The target is a thioredoxin domain-containing protein from Paenibacillus.

Target sequence: MKEMNQQELLEALERKGEPLVVFFYTPLCGTCKAARRMLEVAEHLLPKELLIAAGNVNMLPMLVNTYRISSVPALLVAPADRSKAPHIYYSMGSVERVLDYIRSVTS

Starting nanobody sequence: QLQLVESGGGLVQPGGSLRLSCEASGFTFSISNMAWYRQAPGKQRELVAFIFSGGSTNYADSVKGRFTISRDNAKNTVYLQMNSLRPEDTAIYYCAKNNISAFFFINYYWGKGTPVTVSS

All structures and binding changes described here are computed predictions, not measurements.

## Step 1

Q: What does N58S+N98R do to the starting nanobody?

A: It is expected to help, and becomes the running best. Binder Ser58 keeps the hydrogen bond to target Gln6 and the contact with Met62. Binder Asn98 only grazes target Asn58, whereas the longer Arg98 hydrogen-bonds to the backbone of target Val57. Binder Phe104 also shifts from target Thr31 to Thr26 and Val72. Neither mutation can be credited alone.

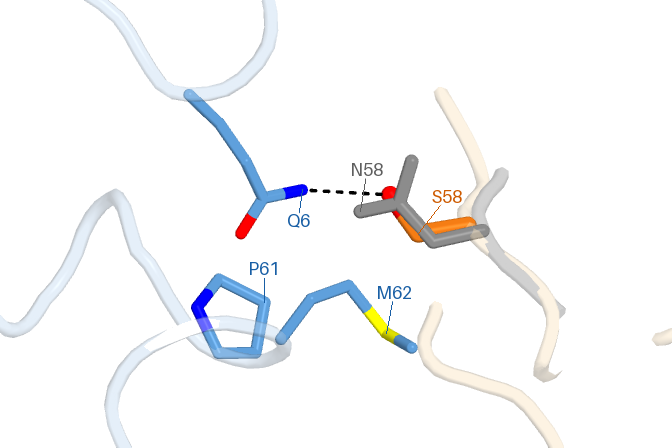
N58S (old side chain gray, new orange) beside target Gln6, Pro61 and Met62 (blue). The close-ups each come from a single predicted structure, whose polar contacts are dashed; the text goes by what most predictions agree on, which may be fewer bonds.

## Step 2

Q: How does S58L+F104T compare with the running best?

A: The pair is predicted to be damaging and is dropped. Binder Leu58 touches target Pro61 but cannot hydrogen-bond to Gln6. Binder Thr104 keeps the backbone bond to target Val72 but loses the ring's packing against Thr26, Cys29 and Val72. Either loss could matter.

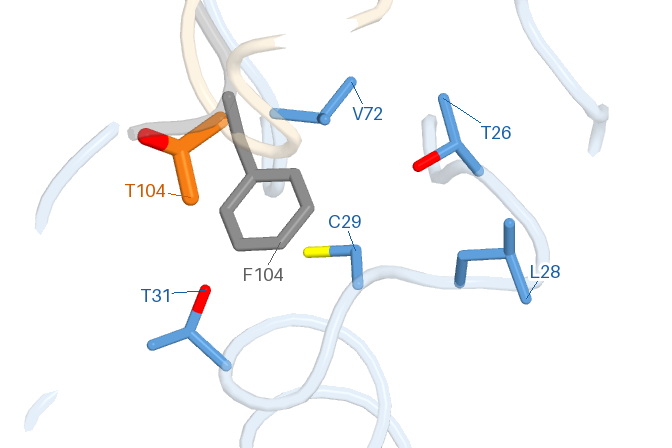
F104T near target Thr26, Cys29 and Val72.

## Step 3

Q: What about R98L+F104G?

A: This is expected to hurt, so the running best stands. Binder Leu98 has no stable contact to replace arginine's hydrogen bond, and Gly104, lacking a side chain, retains only its backbone bond to target Val72. The nanobody shifts, and its Ile106 parts from target Val57.

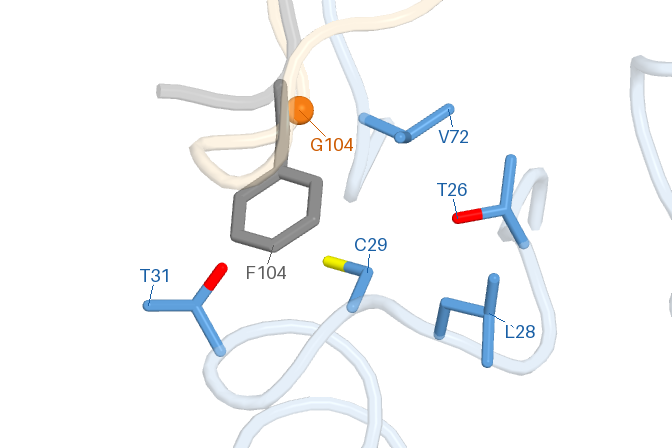
F104G near target Thr26, Cys29 and Val72.

## Step 4

Q: How does R98I+F105M fare?

A: Predicted to be severely damaging, it is discarded. Isoleucine cannot make arginine's hydrogen bond to target Val57, and methionine replaces a ring resting on target Ser71. The variant cannot be placed reliably, leaving the cause uncertain.

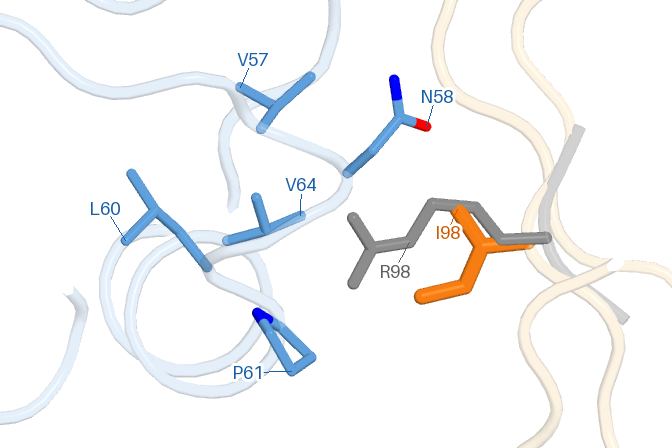
R98I near target Val57, Asn58 and Val64.

## Step 5

Q: What follows from S58Q+F105L?

A: It is predicted to be tolerated, with no real gain, and is not kept. Binder Gln58 still hydrogen-bonds to target Gln6, while touching Pro61 instead of Met62. Binder Leu105 only brushes target Ser70 and Ser71, suggesting that the former ring's contact with Ser71 contributes little.

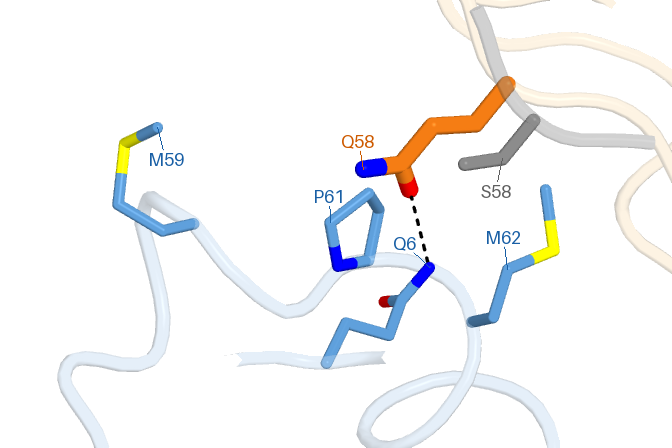
S58Q beside target Gln6, Pro61 and Met62.

## Step 6

Q: What is the effect of S58F+N99G?

A: The mutations are expected to hurt greatly and are rejected. No dependable bound structure emerges. Phenylalanine removes the hydroxyl that bonds to target Gln6. Binder Asn99 has no stable target contact to lose, though glycine might loosen its loop, CDR3.

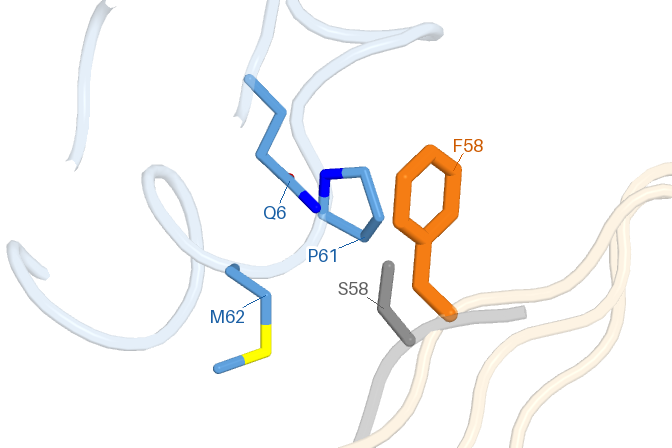
S58F beside target Gln6, Pro61 and Met62.

## Step 7

Q: Where does F52M+F105L leave the design?

A: It is predicted to be damaging and is set aside. Binder Phe52 lies against target Met59 and Pro61, while Met52 keeps only Met59. The nanobody's framework also loses hydrogen bonds to target Arg68 and Asn65, and packing against Pro61. Binder Leu105 again only skims the target, as in step 5, making F52M the likelier cause.

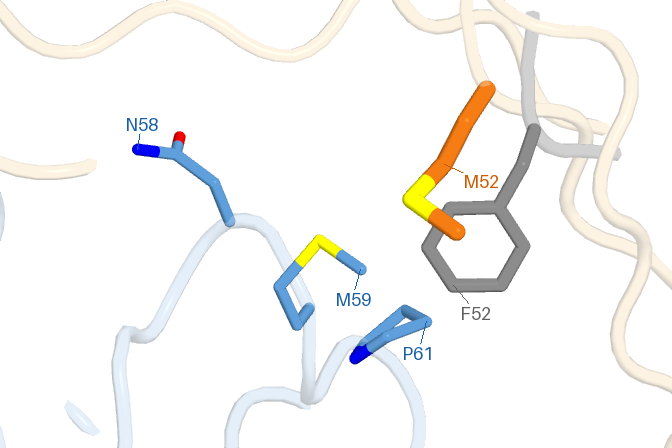
F52M beside target Asn58, Met59 and Pro61.

## Step 8

Q: What happens with F104T+I106L?

A: The pair is expected to hurt and is not carried forward. Binder Leu106 preserves isoleucine's contacts with target Val57, Val64, Ile69, Ser70 and Ser71, and adds Val72. Binder Thr104 again gives up the ring's packing, which seems the more probable cost.

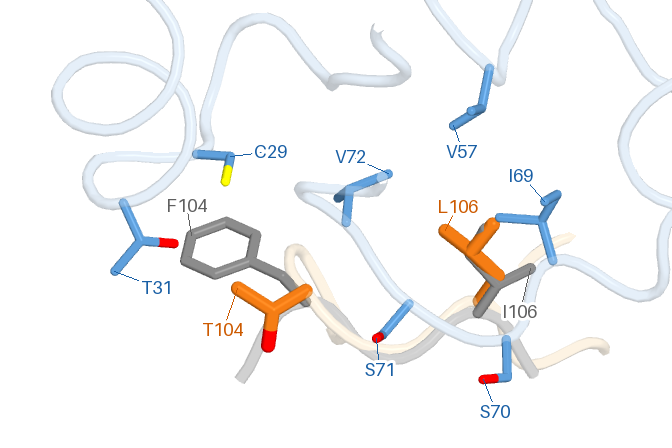
F104T+I106L near target Cys29, Val57, Ile69 and Val72.

## Step 9

Q: And F104N+I106Q?

A: This is predicted to be highly damaging, so the running best stays. The new contacts cannot be modelled with confidence. Both mutations put polar amides where hydrophobic side chains meet target residues such as Val57, Ile69 and Val72, probably a poor chemical match.

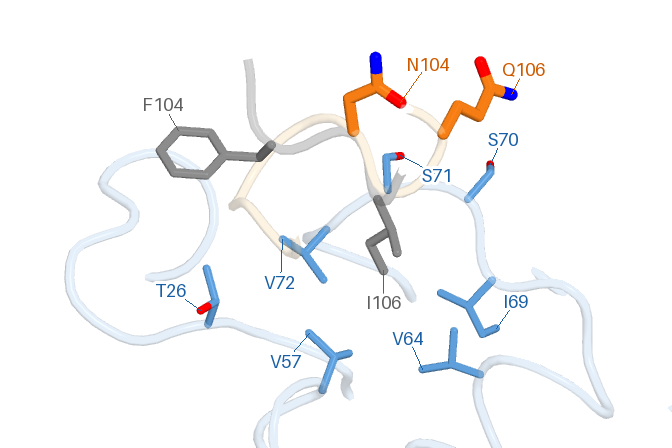
F104N+I106Q, laid onto the earlier pose, near target Thr26, Val57, Ile69 and Val72.

## Step 10

Q: How does the design respond to S58N+F105E?

A: The pair is expected to be roughly neutral and is not adopted. Restoring binder Asn58 preserves the contacts with target Gln6 and Met62. Binder Glu105 makes only glancing contact with target Ser70 and Ser71, again suggesting that this position needs no ring.

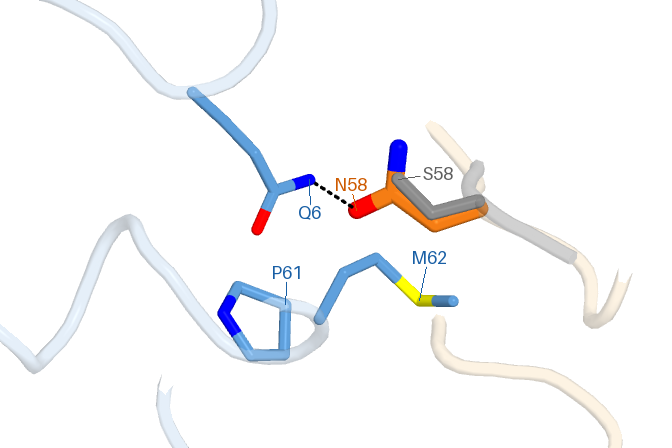
S58N beside target Gln6, Pro61 and Met62.

## Step 11

Q: What comes of F105D+I106V?

A: Expected to hurt badly, it is dropped. Valine is one carbon smaller than isoleucine and may fit less snugly against target Val57 and Ile69, while aspartate adds a charge near target Ser71. Without a reliable complex, both explanations are tentative.

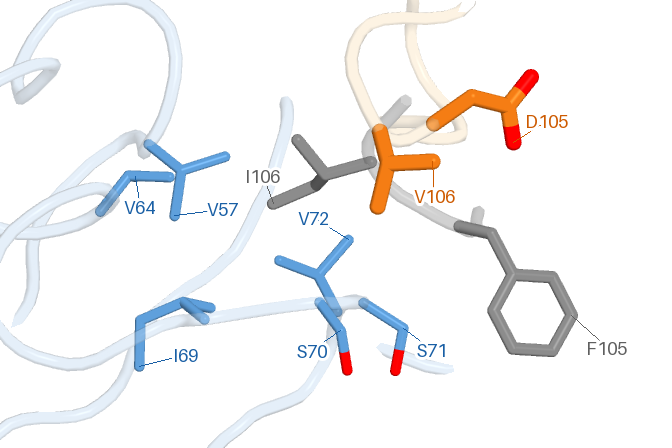
F105D+I106V near target Val57, Ile69 and Ser71.

## Step 12

Q: How does F50M+I100Q turn out?

A: It is predicted to be very damaging and is discarded. In the running best, binder Phe50 rests on target Pro61, and binder Ile100 on target Thr26. Aromatic rings pack well against proline, so methionine may substitute poorly, as may polar glutamine for isoleucine. No trustworthy structure is available to check.

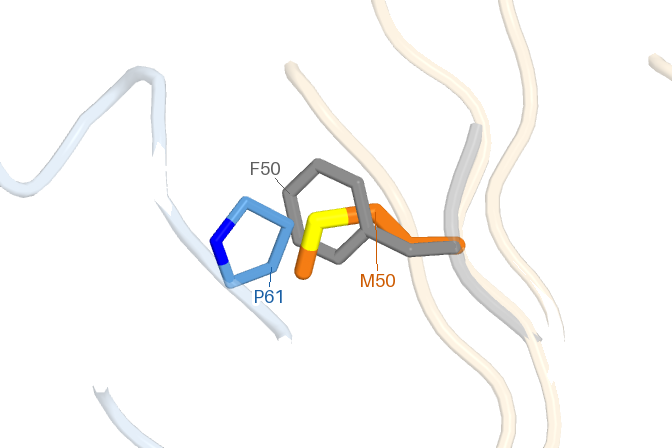
F50M, laid onto the earlier pose, beside target Pro61.

## Step 13

Q: What does N107Y+Y108N do?

A: It is predicted to be advantageous and becomes the running best. Neither new residue contacts the target steadily, and the old binder Tyr108 only grazes target Val64. Binder Arg98 even loses its bond to target Val57, and binder Ile106 its contact with target Val64. The contacts do not explain the gain.

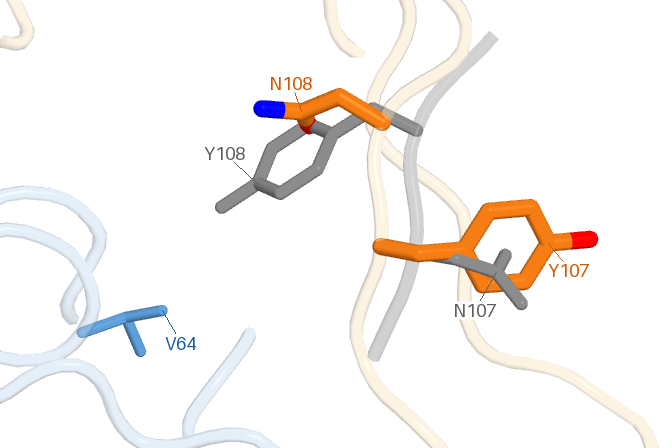
N107Y+Y108N near target Val64.

## Step 14

Q: What about F52H+R98F+N99S?

A: Together they are expected to help, and all three are kept. Binder Phe98 packs against target Asn58, whereas arginine by now only brushes target Val64. Binder His52 holds target Met59 but not Pro61, and binder position 99 still has no stable contact. Binder Ile100 gains packing against target Thr26, while binder Gln44 loses its packing against target Arg68. The new packing may explain the gain, but no mutation is isolated.

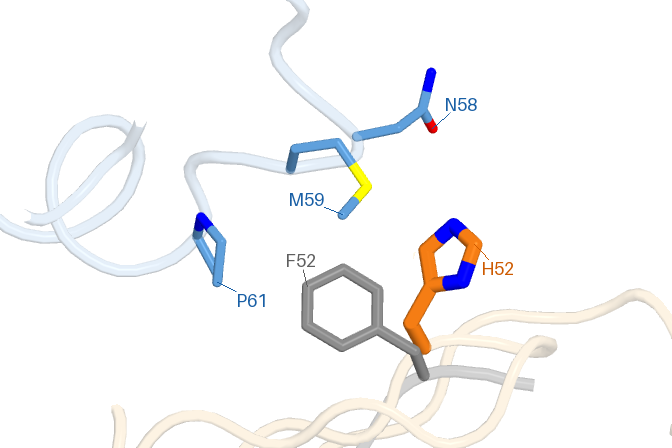
F52H beside target Asn58, Met59 and Pro61.

## Step 15

Q: How does F105N+I106S fare?

A: It is expected to hurt substantially and is rejected. Small, polar binder Ser106 loses isoleucine's packing against target Val57, Ile69, Ser70 and Ser71, plus the backbone bond to Ser70. Binder Asn105 scarcely reaches the target, and binder Phe104 leaves target Thr26 and Cys29. New contacts around target Asn58 apparently fail to compensate.

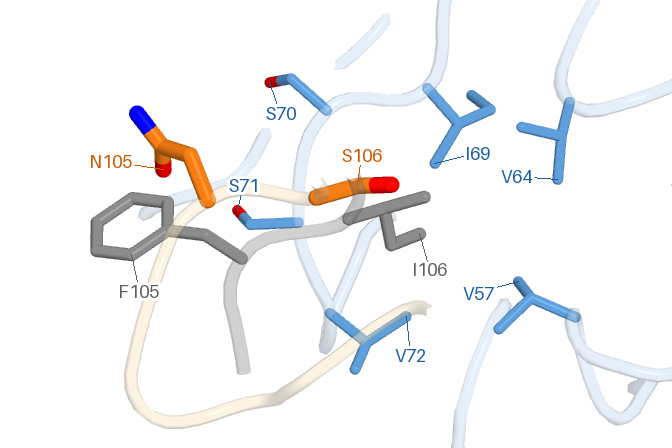
F105N+I106S near target Val57, Ile69, Ser70 and Ser71.

## Step 16

Q: What is the effect of N33Q+I106Q?

A: The pair is predicted to be severely damaging and is not kept. No convincing bound arrangement is found. Binder Asn33 only skims target Asn58, so losing the hydrophobic binder Ile106 is the likelier cause.

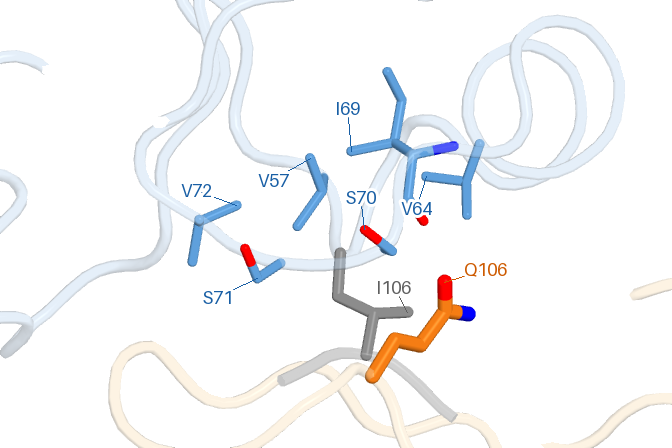
I106Q near target Val57, Ile69 and Ser70.

## What the target wants

The overall best design carries F52H+N58S+N98F+N99S+N107Y+Y108N and is predicted to bind far better than the start.

Final sequence: QLQLVESGGGLVQPGGSLRLSCEASGFTFSISNMAWYRQAPGKQRELVAFIHSGGSTSYADSVKGRFTISRDNAKNTVYLQMNSLRPEDTAIYYCAKFSISAFFFIYNYWGKGTPVTVSS

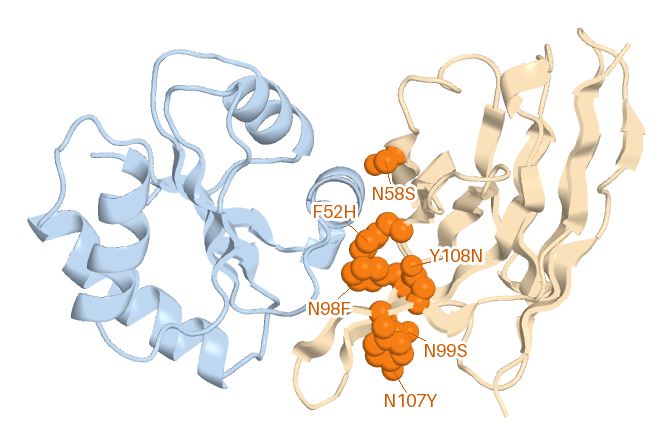
The final complex, with the target pale blue, the binder pale orange and mutated side chains as orange spheres.

The predictions favor a CDR3 anchored by Phe104 and Ile106, which combine hydrophobic packing with backbone hydrogen bonds to target Val72 and Ser70, respectively. Leucine at binder position 106 keeps the contacts, but is never tested alone.

Around these anchors, they favor binder Phe50 against target Pro61, a ring at binder 52 against target Met59, and a polar side chain at binder 58 that bonds to target Gln6. The best design also sets its Phe98 on target Asn58 and its Ile100 on target Thr26. Its framework contributes through Gln44, bonded to target Arg68, and Leu47, lying against target Pro61, Met62 and Asn65. Binder position 105 looks more permissive, accepting leucine or glutamate.

The predictions argue against small or polar residues at binder 104 and 106, and hydrophobic ones at binder 58. Because every step combines mutations, these preferences remain inferences.